A glutamine on a strand of RnfH, a protein from Sodalis glossinidius, lies where two helices of an 86-residue minibinder meet their target. The site also includes nonpolar side chains and loops bearing arginines.

Target sequence: MPDIRVEVVYALPERQYLRQLVLEEGSTLEQAIHASGLLALRQDIDLSVNKVGIFSRPAKLEDTLSDGDRVEIYRPLLIDPKELRRQRADRTRK

Starting binder: GLSRKEIERRVSRFVEELVKEAPKHGESISKDDAKELKRILVTLFSQPEASERKARAVLTVMGRQLGARGAMKSLEEGFMREMFNQ

This is the structural model for those sequences.
Amino acid sequence: MPDIRVEVVYALPERQYLRQLVLEEGSTLEQAIHASGLLALRQDIDLSVNKVGIFSRPAKLEDTLSDGDRVEIYRPLLIDPKELRRQRADRTRK
Amino acid sequence: GLSRKEIERRVSRFVEELVKEAPKHGESISKDDAKELKRILVTLFSQPEASERKARAVLTVMGRQLGARGAMKSLEEGFMREMFNQ
């Protein structure tokens, strides 16, 4: 099967991680995160807590990746995400 | 390469521009989020392994995390040029 090339990014104040991977076609977002090695490296990443996305758009761990995708692991905010989302919902349509 | 002080100056200016730009897109960036972004970007550009690819990935993630995708997209290319192409 053709391979796909993807990236995984996770940004902290003290260190930013970008991992480039080659995976099988059909690999999921969760599989890419595991293959990146970031879960073993960073104890603060918990996929039941951290939101994830592809190119700034929300995604699910089971979503299938395409060649060239960049998987993003978002840091849990110090500010309640519902408060931030509520502020935006008052003004934003996309 | 840029000195630490020059990186701090350019990053601070960029973050101030983002704060001003955000309302134009229906977005807002809190004072605390602006400080966090500044720390992240200064750290990023101070590392010897900083690359244009890595910087773009970080800016994209931060735009989403801060609820400032529009402002980030509007200003990103000018900032990248300033930091990498001089």

That glutamine is the target's Gln16. Every structure and effect on binding here is a computational prediction, not a measurement. Mutations are always in the binder, and each mutant is made from and compared with the template, the best design so far.

## Position 61

Problem: Does binding get better or worse when we change valine 61 to asparagine?

Solution: Worse, the prediction says. Val61, on helix 3, rests against the target's Val9, Glu72 and Tyr74, and the mutant cannot be placed reliably. A polar amide probably suits this largely nonpolar spot poorly.

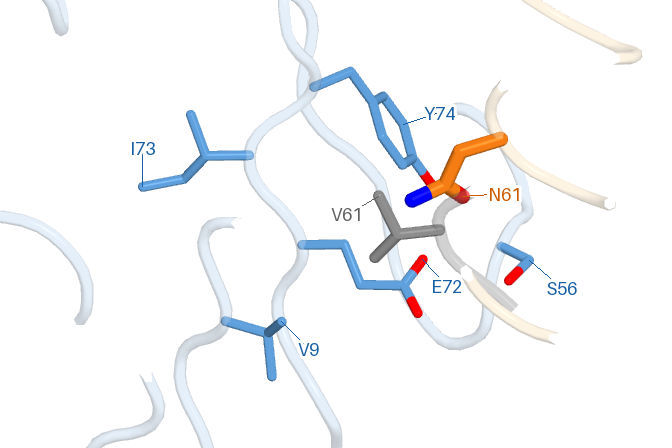
Valine 61 to asparagine, with the old side chain gray, the new one orange, and target residues including Val9, Glu72 and Tyr74 blue. Here and below, any dashes link polar atoms that lie close in one sampled model; the discussion ignores those that don't recur across predictions.

## Positions 53 and 65

Problem: True or false: changing arginine 53 to alanine and glutamine 65 to aspartate weakens binding.

Solution: True, as modelled. On helix 3, Arg53 forms a salt bridge with target Glu7, while Gln65 lies against target Tyr74 and hydrogen-bonds to the backbone of Arg75. The mutant has no dependable pose, and we cannot divide the blame.

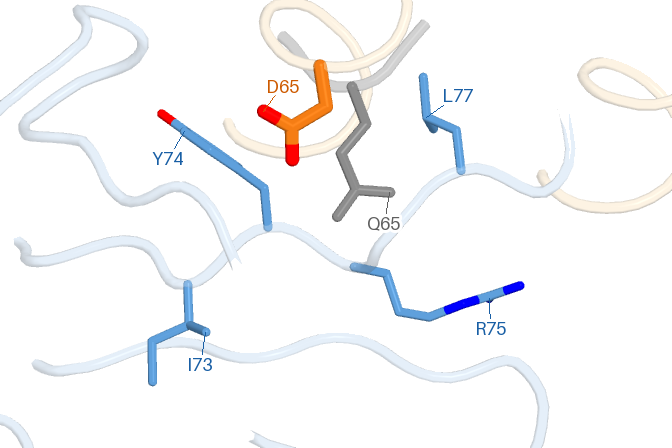
Glutamine 65 to aspartate, laid onto the template's pose beside target Tyr74 and Arg75.

## Position 33

Problem: Is aspartate 33 to glutamine positive, negative or null for affinity?

Solution: Positive, by prediction. Asp33, on helix 2, has no lasting contact, whereas glutamine grazes the target's Leu78 and Asp80, and binder Glu36 now reaches Leu78 too. Removing a negative charge near Asp80 may ease the approach. This mutant becomes the template.

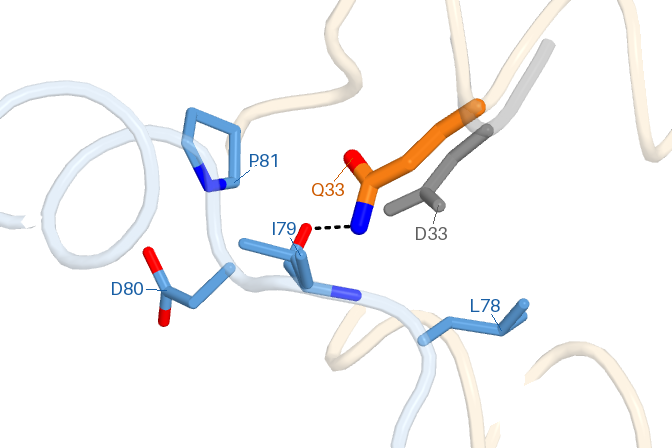
Aspartate 33 to glutamine, near target Leu78 and Asp80.

## Position 54

Problem: Which way does binding move with lysine 54 to tyrosine?

Solution: It is predicted to get far worse. Lys54, on helix 3, hydrogen-bonds to the backbone of target Gln16 and leans on Leu18. No reliable complex emerges with tyrosine, whose rigid ring probably cannot reproduce that arrangement.

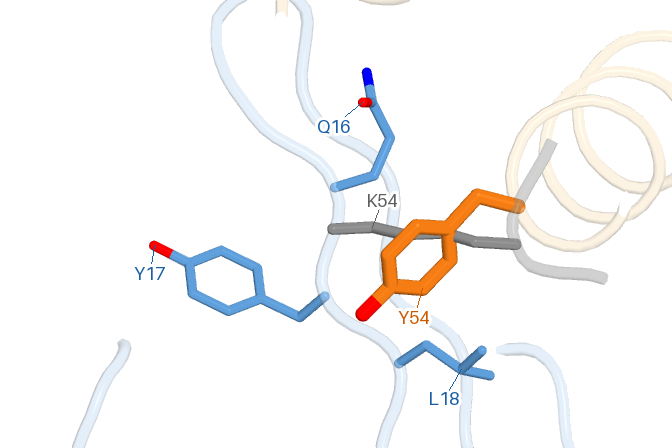
Lysine 54 to tyrosine, near target Gln16 and Leu18.

## Position 36

Problem: True or false: with glutamate 36 to glutamine, the binder falls behind the template.

Solution: True, and by a large computed margin. Glu36, on helix 2, makes a salt bridge with target Arg75 and touches Pro13 and Leu78; the mutant's placement is uncertain. The amide may partner Arg75 poorly, though one substitution cannot show that charge is essential.

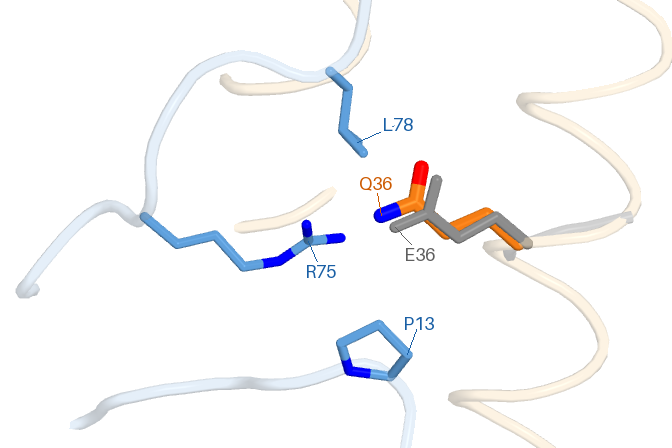
Glutamate 36 to glutamine, laid onto the template's pose beside target Pro13, Arg75 and Leu78.

## Positions 56 and 61

Problem: How would you rate arginine 56 to tryptophan with valine 61 to asparagine: positive, negative or null?

Solution: Strongly negative for predicted affinity, with no trustworthy pose. Arg56, on helix 3, only brushes target Arg70. Asparagine 61 already hurts alone in the starting design, so it probably contributes, while the bulky tryptophan's share is unknown.

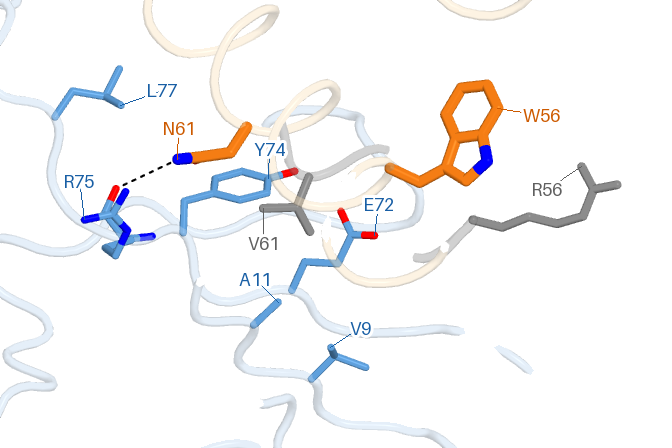
Arginine 56 to tryptophan and valine 61 to asparagine, with target Val9, Glu72 and Tyr74.

## Position 40

Problem: Does isoleucine 40 to glutamate help or hurt binding?

Solution: It is expected to hurt greatly. Ile40, on helix 2, nestles against the target's Pro13 and Gln16, and the mutant finds no convincing fit. Stripping water from a carboxylate in such close quarters is probably costly.

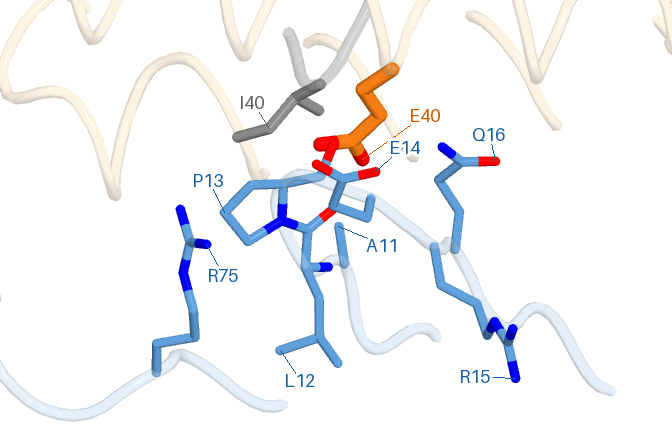
Isoleucine 40 to glutamate, near target Leu12, Pro13 and Gln16.

## Position 40 again

Problem: True or false: isoleucine 40 to threonine costs affinity.

Solution: False; predicted binding is far better. Thr40 gives up the contact with target Pro13, stays against Gln16, and hydrogen-bonds to it through the binder's backbone. A smaller, uncharged side chain may let the helix settle better against Gln16. We carry this mutation forward.

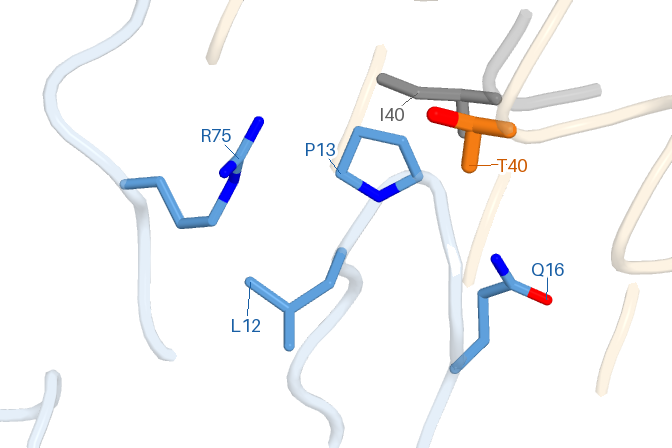
Isoleucine 40 to threonine, near target Leu12, Pro13 and Gln16.

## Position 32

Problem: Positive, negative or null: what does aspartate 32 to alanine do for affinity?

Solution: About null, as computed. Asp32, on helix 2, has no regular partner, and alanine only skims the target's Leu78 and Asp80, suggesting a peripheral position. Binder Arg64 gains target Pro58, while binder Arg53 loses target Leu18. The template stays.

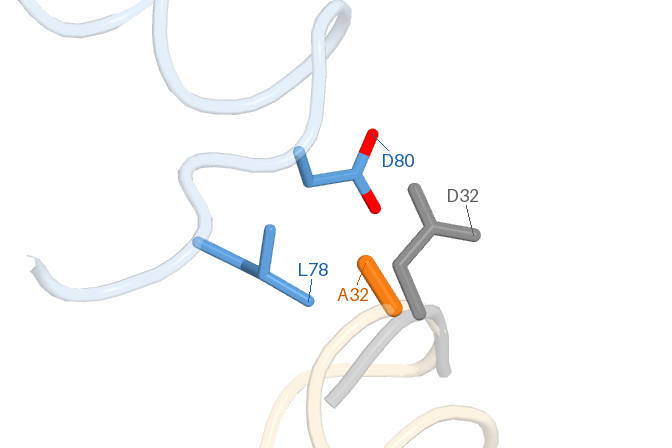
Aspartate 32 to alanine, near target Leu78 and Asp80.

## Position 39

Problem: Is binding better or worse with arginine 39 to glutamate?

Solution: Far worse, by prediction. Arg39, on helix 2, lies against target Pro13, and the mutant cannot be positioned with confidence. That contact alone does not explain so large a loss, though the charge reversal may contribute.

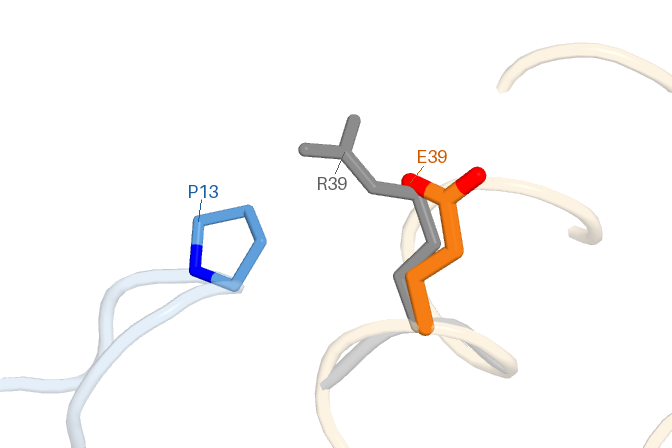
Arginine 39 to glutamate, laid onto the template's pose beside target Pro13.

## Position 53

Problem: True or false: arginine 53 to tyrosine binds less well than the template.

Solution: True, in the model. Arginine pairs with target Glu7 and rests on Leu18, whereas tyrosine scarcely reaches Leu18 and offers no positive charge. The backbone bond from binder Thr40 to target Gln16 also disappears. Both losses plausibly matter.

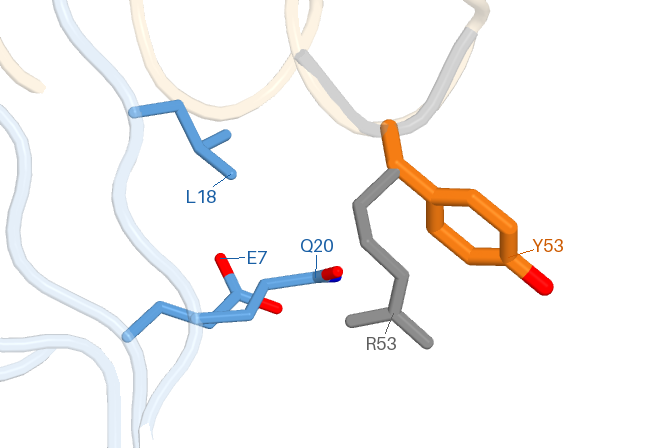
Arginine 53 to tyrosine, near target Glu7, Leu18 and Gln20.

## Positions 26 and 36

Problem: Is glycine 26 to glutamate with glutamate 36 to tyrosine positive, negative or null?

Solution: Roughly null for predicted affinity. Loop position 26 makes no persistent target contact either way. Tyr36 trades the salt bridge with target Arg75 for a hydrogen bond and lies against Pro13 and Leu78. Ring packing may offset the lost charge, although tyrosine is not tested alone. Neither mutation is kept.

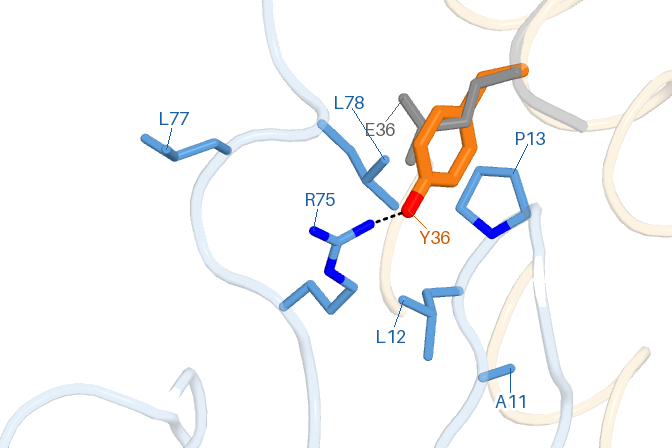
Glutamate 36 to tyrosine, near target Pro13, Arg75 and Leu78.

## Positions 54 and 69

Problem: Does binding rise or fall with lysine 54 to leucine and arginine 69 to valine?

Solution: It is predicted to fall. Leu54 keeps target Leu18, but its side chain cannot hydrogen-bond to Gln16. Binder Thr40 and Leu44 also lose their backbone bonds to Gln16, though binder Gln47 gains a bond to it. Val69, on helix 4, still touches target Ser56 without arginine's hydrogen bonds. The disturbance around Gln16 is a plausible cause, but this pair isolates neither mutation.

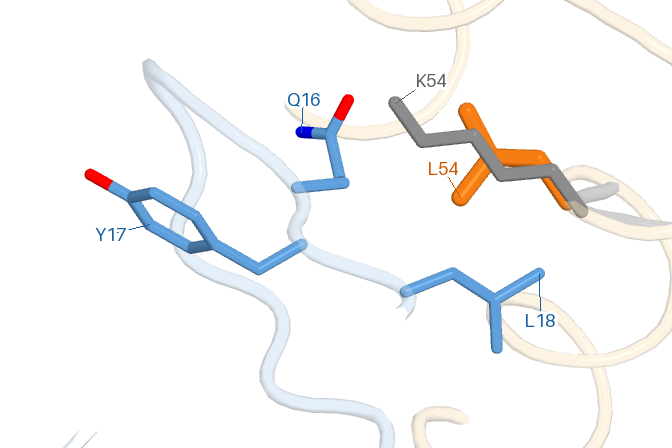
Lysine 54 to leucine, near target Gln16 and Leu18.

## Position 60

Problem: True or false: threonine 60 to serine loosens the binder's hold.

Solution: False; modelled binding improves. Thr60, on helix 3, presses on the target's Phe55 and Ser56 and hydrogen-bonds to Arg70. Serine keeps that bond, adds another to target Glu72, and bonds to Ser56 through its own backbone. Losing the methyl group may make room for these polar contacts. This is our new template.

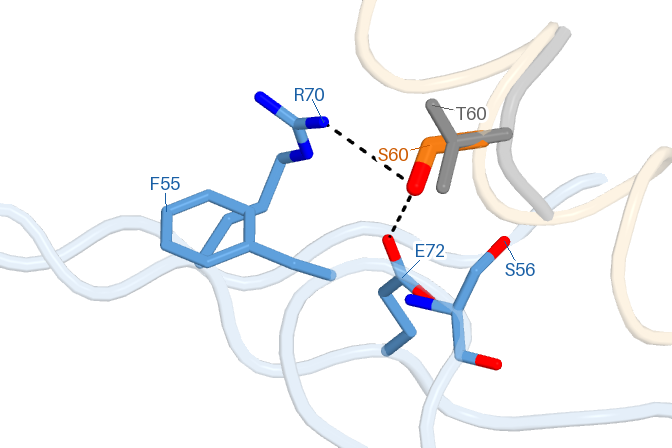
Threonine 60 to serine, near target Phe55, Ser56, Arg70 and Glu72.

## Position 36 again

Problem: Would you call glutamate 36 to aspartate positive, negative or null?

Solution: Essentially null, by prediction. The shorter acid loses target Pro13 but retains Leu78 and the salt bridge with Arg75, while binder Gln33 gains contact with Leu78. These changes seem to balance, and the template keeps glutamate.

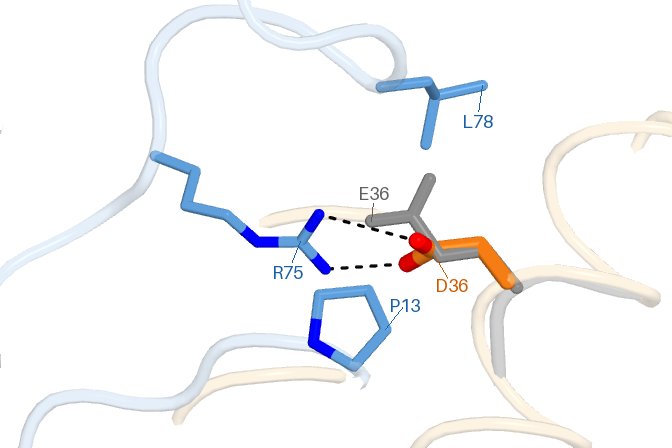
Glutamate 36 to aspartate, near target Pro13, Arg75 and Leu78.

## Positions 36 and 69

Problem: Does binding get worse or better with glutamate 36 to aspartate and arginine 69 to valine?

Solution: Better, as computed. Asp36 holds the salt bridge with target Arg75. Val69 gives up a hydrogen bond to the backbone of target Ser56 but stays against that residue, which gains a bond from binder Ser60. Valine also removes a positive charge beside target Arg57.

Since aspartate alone changes little, the gain probably comes from valine, at least in this pairing, perhaps through reduced repulsion. That also points to leucine 54 as the likelier liability in the earlier pair. Asp36 and Val69 are both kept.

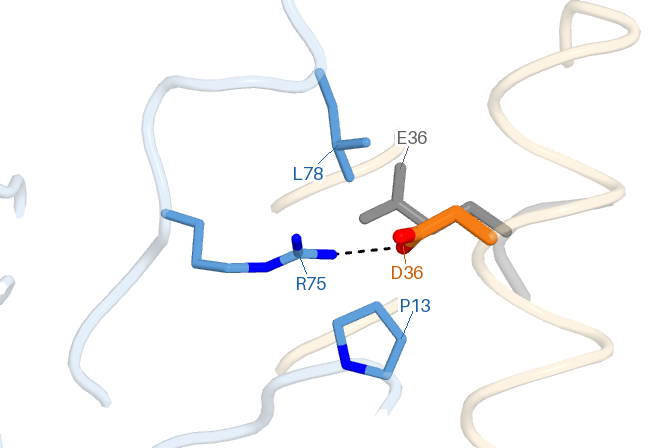
Glutamate 36 to aspartate in the double mutant, near target Pro13, Arg75 and Leu78.

## What the target asks of a binder

The best design overall: GLSRKEIERRVSRFVEELVKEAPKHGESISKDQAKDLKRTLVTLFSQPEASERKARAVLSVMGRQLGAVGAMKSLEEGFMREMFNQ

It carries aspartate 33 to glutamine, glutamate 36 to aspartate, isoleucine 40 to threonine, threonine 60 to serine and arginine 69 to valine. Its predicted binding is far better than the starting binder's, and its interface is modelled with confidence.

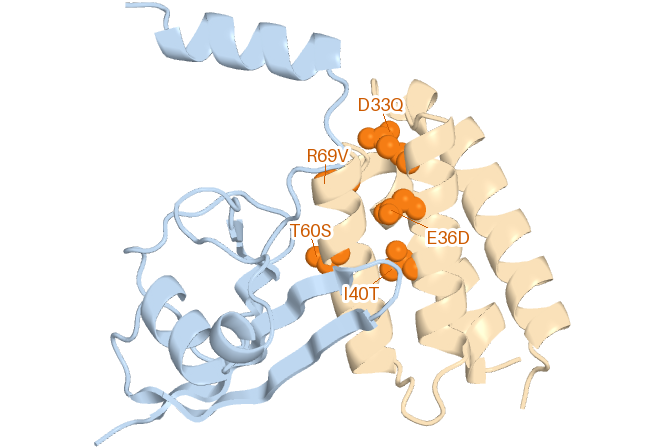
The final complex, with the target pale blue, the binder pale orange, and side chains that differ from the start as orange spheres.

The predictions favor a binder that surrounds target Gln16 with hydrogen bonds, from Lys54 and from the backbone at positions 40 and 44, with small, uncharged threonine at 40. They favor nonpolar Val61 against the target's Val9 and Tyr74, and Arg53 opposite its Glu7. At position 36, either acid serves target Arg75, and tyrosine appears tolerated. Small, polar Ser60 suits the target's Ser56 and Glu72, while neutral residues at 33 and 69 avoid like charges near its Asp80 and Arg57.

They disfavor glutamate at binder positions 39 and 40, glutamine at 36, asparagine at 61, tyrosine at 53 or 54, and probably leucine at 54.